Mutating a nanobody against a phosphotransferase IIA component

The target is the N,N'-diacetylchitobiose-specific phosphotransferase enzyme IIA component from the Terrabacteria group, part of a bacterial sugar uptake system. Its site is mostly helical, with a patch of methionine and alanine among polar and charged residues, many of them glutamates.

Target sequence: MEENMQEKLEEIAMMIIANSGQARSDAFAALQEAKKGNFEDAEKILKEAEESLQTAHESHRELLKMDASGEVTQVSILLCHAQDHLMGSALALDLIREMIVLYQK

Starting nanobody, 117 residues: QLQLVESGGGLVQAGGSMRLSCAASGSISKTLMGWHRQAPGKQRELVAAIVNGVTYYDDSVKGRFTISRDNTKNTVYLQMNSLKVEDTAVYYCARRDVERGPFNRYWGQGTQVTVSS

Co-folded model of the target and the binder:
Amino acid sequence: MEENMQEKLEEIAMMIIANSGQARSDAFAALQEAKKGNFEDAEKILKEAEESLQTAHESHRELLKMDASGEVTQVSILLCHAQDHLMGSALALDLIREMIVLYQK
Amino acid sequence: QLQLVESGGGLVQAGGSMRLSCAASGSISKTLMGWHRQAPGKQRELVAAIVNGVTYYDDSVKGRFTISRDNTKNTVYLQMNSLKVEDTAVYYCARRDVERGPFNRYWGQGTQVTVSS
Repeated sequence: MEENMQEKLEEIAMMIIANSGQARSDAFAALQEAKKGNFEDAEKILKEAEESLQTAHESHRELLKMDASGEVTQVSILLCHAQDHLMGSALALDLIREMIVLYQK
Repeated sequence: QLQLVESGGGLVQAGGSMRLSCAASGSISKTLMGWHRQAPGKQRELVAAIVNGVTYYDDSVKGRFTISRDNTKNTVYLQMNSLKVEDTAVYYCARRDVERGPFNRYWGQGTQVTVSS
């Protein structure tokens, strides 16, 4: 049975968006625990955020492989949206990690 | 080895409801889980998919079907309401993740759903 490439691209975008969104949501939740002084809980949640972000990056790697093999002929708005989520969530996680350090002082 | 086991299929009257379950042998957190169906003589088609809070539905089932999941039970569900005879098919649970090569999809064995008029 032949793989539906449009379906696969949509599923990759869903994986990127959802896991980037989860990472960002968890990063903000970790920040809120740090603001309350709950640094053990903050660190646990931040680790979960990092794992979700890693999954989003791995899904993005699949997109790059498909592009390198010529399977991505155009960049859809959906793919742009997915990449925006990934980059924004990566930046948010980096900034929140530094903010949590500031609260521990 | 990842295993996906569907349950809940059977015979139902048109207009009725049915809930399918798919139990995974491993964590479904961060993975895309989906339901596909294959009617006799047709190609298998994606019906619904979910990854965390992001969902997708085929136009033919929007408003009638709801996909959901329970990460603590590693189970994904498909609630099917207002069933029509054209919903008759074998329904397959599917999973995609990136951990095992090139974004492979893993399939369950399928469960028959038959909608009678």

All structures and binding effects here are computed, not measured. Numbering runs sequentially along each chain, and the nanobody's binding loops are CDR1, CDR2 and CDR3. Each step mutates the template, meaning the best nanobody so far.

Which way does predicted affinity move with T31E/L32Y/F103L? Sharply downward. In the template's CDR1, T31 only grazes target M15, while L32 rests on E11, M14 and M15. In CDR3, F103 lies against target K8, E11, I12, M15 and E62. The variant cannot be placed reliably on the target. Crowding at 32, a lost ring at 103 or added negative charge could each be responsible.

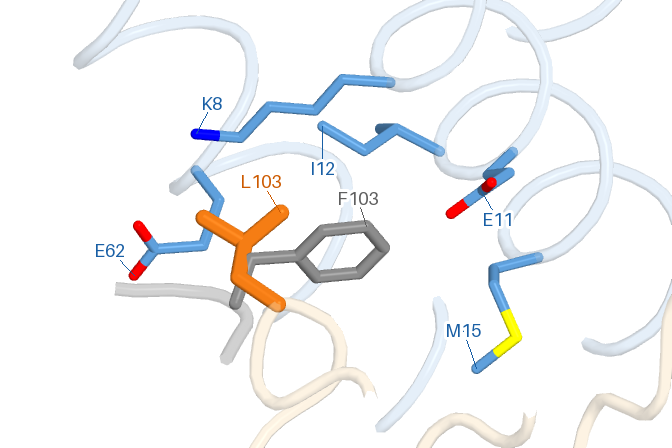
F103L is shown near target K8, E11, I12, M15 and E62, with the old side chain gray, the new one orange and target residues blue. Dashes in these pictures mark polar contacts in a single prediction; the discussion ignores those that don't recur across predictions.

What happens to predicted binding with L32V/V54I? It gets much weaker, and no dependable binding position emerges. Valine shortens the side chain facing the target's methionines, while isoleucine enlarges CDR2's V54, which touches target M14 and A18. Both remain hydrophobic, suggesting that shape matters at one position or both.

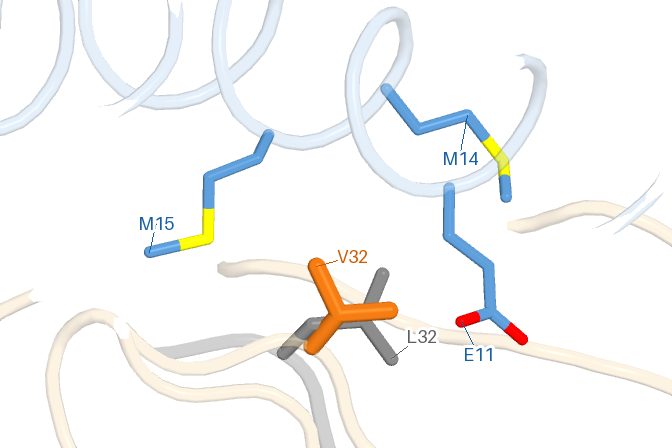
L32V is shown beside target E11, M14 and M15.

Is V54A/Y56W/R96K expected to damage binding? It is, badly. In the template, V54 and Y56 of CDR2 cover target M14, and R96 of CDR3 forms salt bridges, pairings of opposite charges, with target E3 and E11. Packing and charge geometry may both suffer, but the variant's structure is uncertain and the effects cannot be separated.

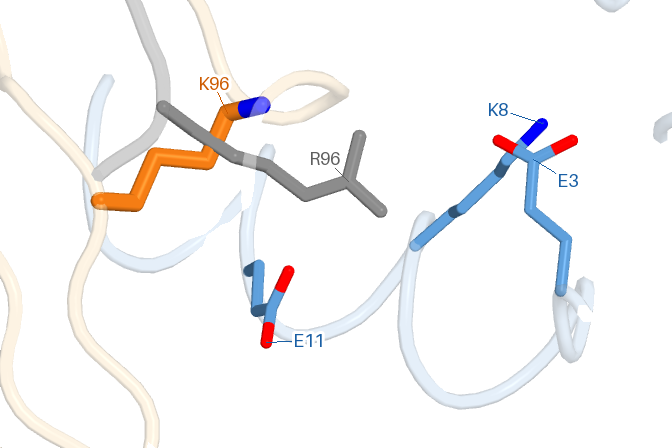
R96K is shown beside target E3, K8 and E11.

How is predicted binding affected by R96I? Very negatively. Isoleucine removes a positive charge that sits near target K8, but cannot pair with E3 or E11. With no reliable model of the complex, the likely reading is that those bridges outweigh any repulsion.

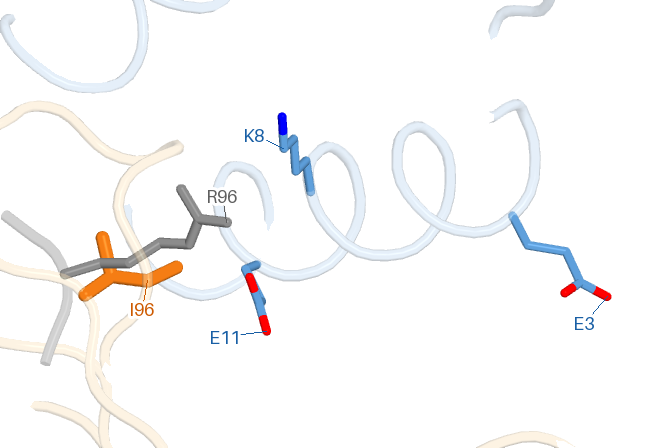
R96I is shown with target E3, K8 and E11.

Does K30L impair predicted binding? Yes, severely. K30 in CDR1 lies along target E51, S52 and T55, and its backbone hydrogen-bonds to N19. Leucine could keep a backbone bond, so losing the charge beside an acidic surface is the likelier cause, though the variant's contacts are uncertain.

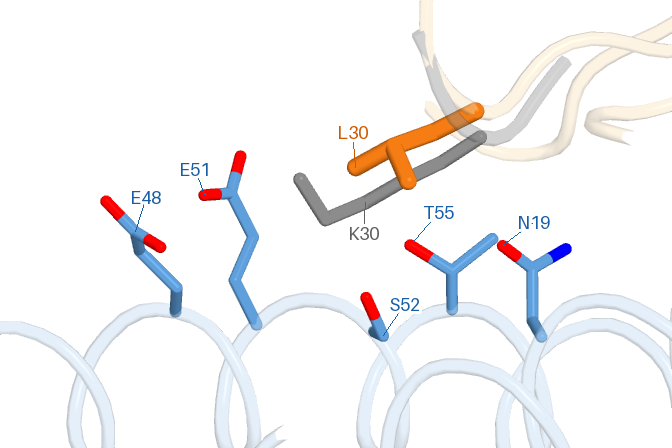
K30L is shown among target N19, E48, E51, S52 and T55.

Which is predicted to bind more tightly, the R96L variant or the template? The template, by far. Like isoleucine, leucine yields no trustworthy complex and offers no charge to target E3 and E11. Different branching does not seem to rescue a hydrophobic residue here.

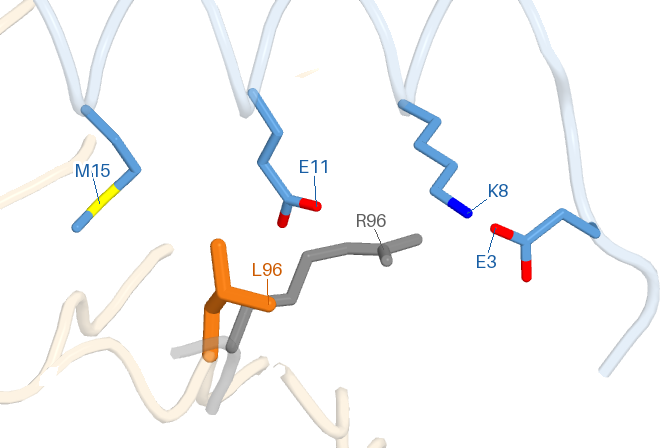
R96L is shown near target E3, K8, E11 and M15.

Which way does computed affinity move with L32K? Steeply downward. Although target E11 is nearby, the variant finds no convincing fit. Leucine covers target M14 and M15, and burying a charge against those nonpolar side chains is probably costly.

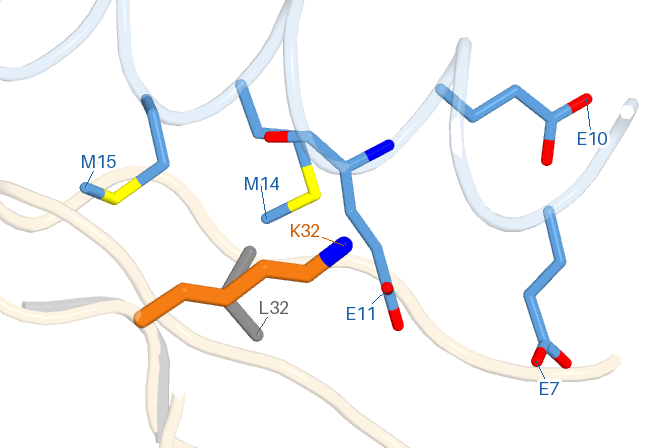
L32K, laid onto the template's pose, is shown with target E7, E10, E11, M14 and M15.

What happens to modelled binding with V51S? It gets far weaker. V51 in CDR2 nestles against target M14, M15 and A18. The variant cannot be positioned with confidence, but small, polar serine presumably covers this hydrophobic patch poorly.

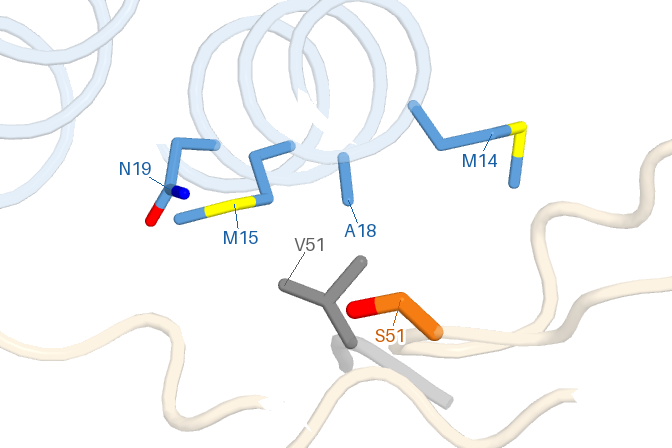
V51S is shown beside target M14, M15, A18 and N19.

Does K30H/R96S/R105K damage predicted binding? It does, greatly, so the starting design remains the template. Histidine is mostly neutral, serine cannot replace R96's salt bridges, and lysine shortens the reach of CDR3's R105, which pairs with target E7 and E11. Poorer charge matching is plausible, but there is no reliable structure and no single mutation can be blamed.

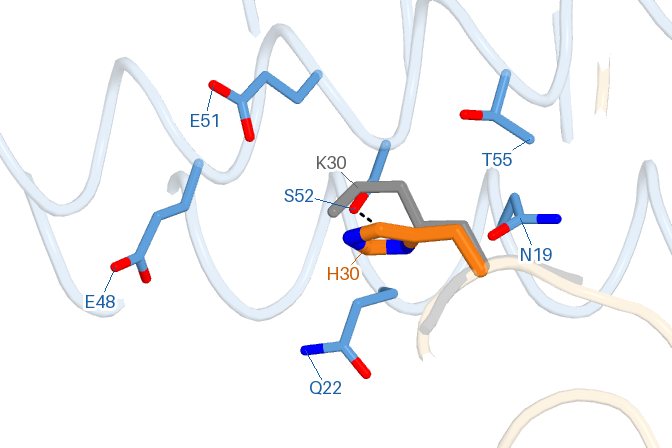
K30H is shown among target N19, Q22, E48, E51, S52 and T55.

How is predicted binding affected by K30R? Positively, and this variant becomes the template. Arginine keeps the backbone bond to target N19 and the contacts with E51, S52 and T55. It adds salt bridges to E48 and E51, a hydrogen bond to S52 and packing against N19. Its longer side chain and broad, charged tip appear to reach partners that lysine misses.

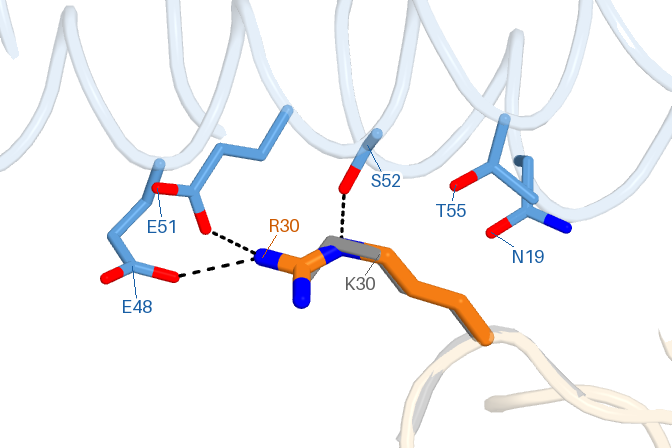
K30R is shown with target N19, E48, E51, S52 and T55.

Does R30K/N52G/F103Y impair computed binding? Yes, heavily. Lysine at 30 loses the salt bridges and only skims the target. Glycine at CDR2 position 52 gives up the template's hydrogen bond to target N19. Tyrosine at 103 keeps target E62 but loses K8, E11, I12 and M15, perhaps because its hydroxyl fits poorly. Binder V54 gains contact with target M14, yet all three mutated sites loosen.

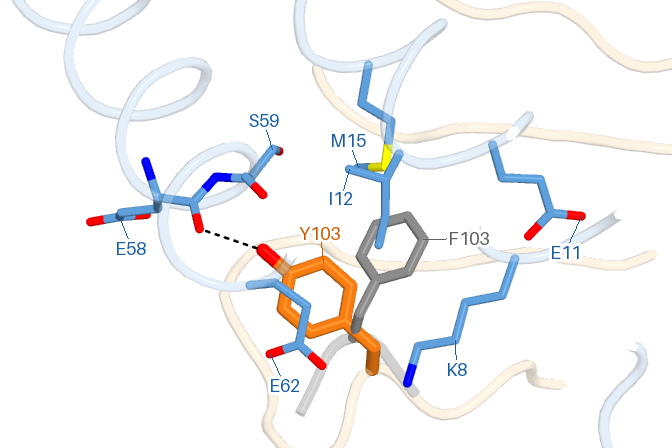
F103Y is shown near target K8, E11, I12, M15, E58, S59 and E62.

Which is expected to bind more tightly, R30L/P102K or the template? The template. Leucine retains the backbone bond to target N19 and touches S52 and T55, but loses the bridges to E48 and E51. In CDR3, P102 brushes target E62, whereas lysine finds no lasting partner. Binder V98 and F103 also lose target S59 and E11, respectively. The missing bridges are the most evident explanation.

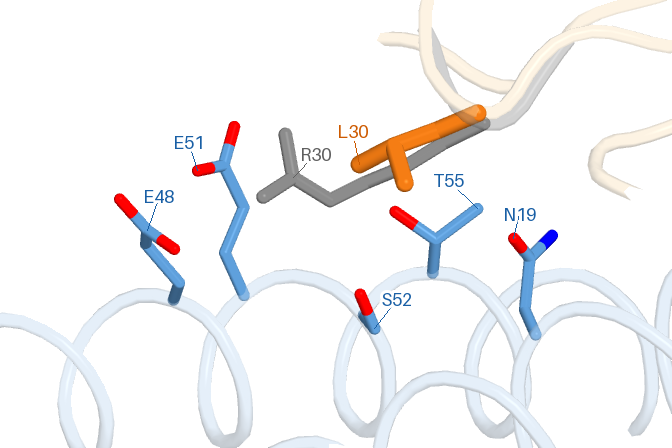
R30L is shown beside target N19, E48, E51, S52 and T55.

Which way does predicted affinity move with G53D/Y56R/E99K? Upward, and all three mutations enter the template. R56 keeps tyrosine's contact with target M14 and adds a salt bridge to E10, while binder V54 also settles against M14. CDR2 position 53 has no stable contact before or after. K99 in CDR3 only brushes target T55 and E58, though the charge reversal may suit this acidic surface. The gain belongs to the set.

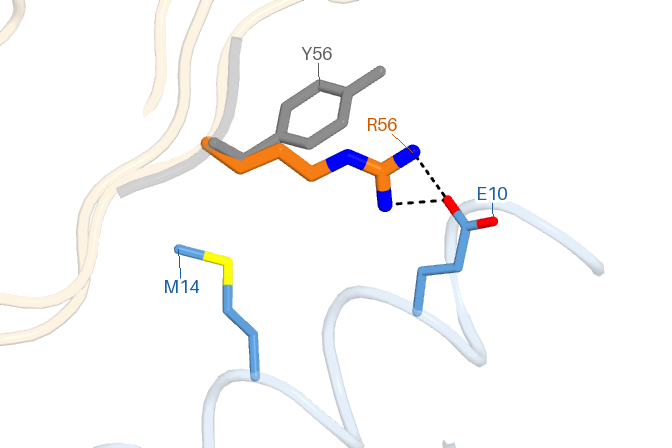
Y56R is shown with target E10 and M14.

What happens to predicted binding with R30K/R56Y? It gets weaker. Both restored residues keep their packing, but position 30 loses its bonds to target E48, E51 and S52, and position 56 loses its bridge to E10. This supports the value of the arginines together, without isolating R56.

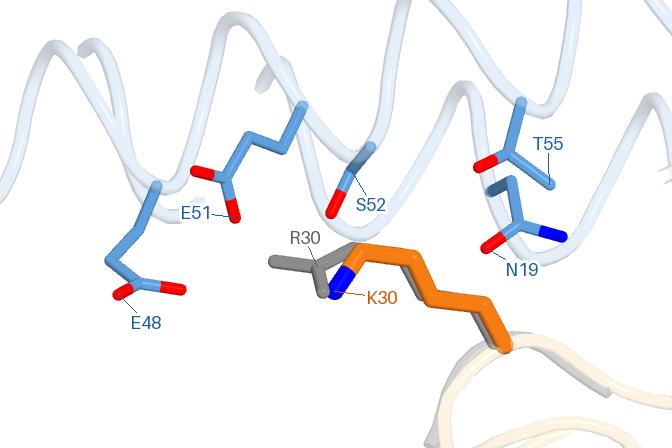
R30K is shown among target N19, E48, E51, S52 and T55.

Is R96K alone expected to damage binding? It is; binding suffers. Lysine keeps the charge but loses the bridges to target E3 and E11, scarcely reaching the latter. Binder L32, R56 and F103 also lose their respective contacts with target M14, E10 and E11. Arginine's reach and hydrogen-bonding geometry seem to matter beyond its charge.

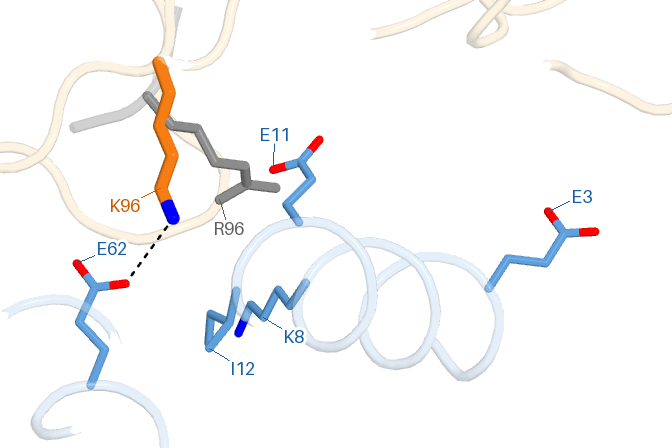
R96K is shown near target E3, K8, E11, I12 and E62.

How is modelled binding affected by R100G/P102K? Positively, and both mutations are kept. Neither new CDR3 residue holds a steady target contact, but the backbone of G101 between them gains a hydrogen bond to target K65. Binder R96 no longer sits close to the like charge of target K8, while V54 and F103 lose target M14 and E11, respectively. Adding glycine and removing proline may let the loop rearrange. P102K also appears in an earlier, weaker variant, and neither mutation is tested alone.

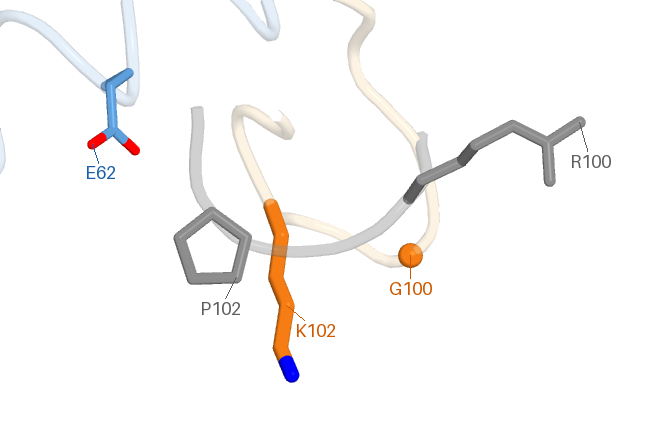
R100G and P102K are shown with target E62.

The best design overall carries K30R/G53D/Y56R/E99K/R100G/P102K. It is predicted to bind far better than the start, and its interface is modelled with confidence.

Final sequence: QLQLVESGGGLVQAGGSMRLSCAASGSISRTLMGWHRQAPGKQRELVAAIVNDVTRYDDSVKGRFTISRDNTKNTVYLQMNSLKVEDTAVYYCARRDVKGGKFNRYWGQGTQVTVSS

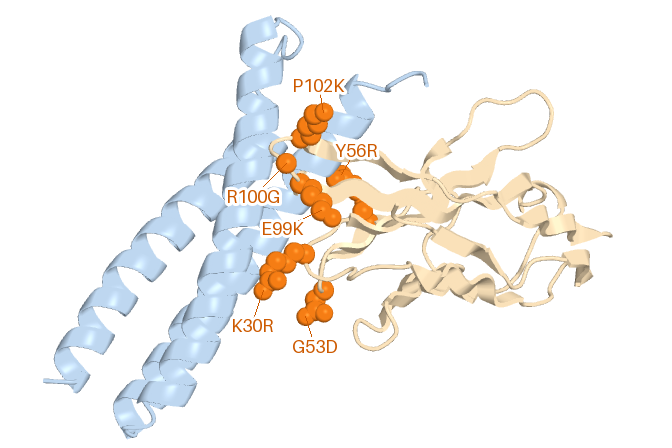
The whole final complex is shown with the target pale blue, the binder pale orange and side chains that differ from the start as orange spheres.

For this target, the predictions favor a closely fitted hydrophobic center: binder L32 and V51 on target M14 and M15, V54 on A18, and F103 against I12 and M15. Around it they favor arginines facing glutamates, most clearly binder R30 at target E48 and E51, and binder R96 at target E3 and E11. R105 also pairs with target E11, but is never changed alone. R56 and a more flexible CDR3 are supported only in combinations, and R56's bridge to target E10 is absent from the final model. The predictions argue against charged or polar replacements at 32 and 51, against hydrophobic ones at 30 and 96, and against treating lysine as a substitute for either of those two arginines.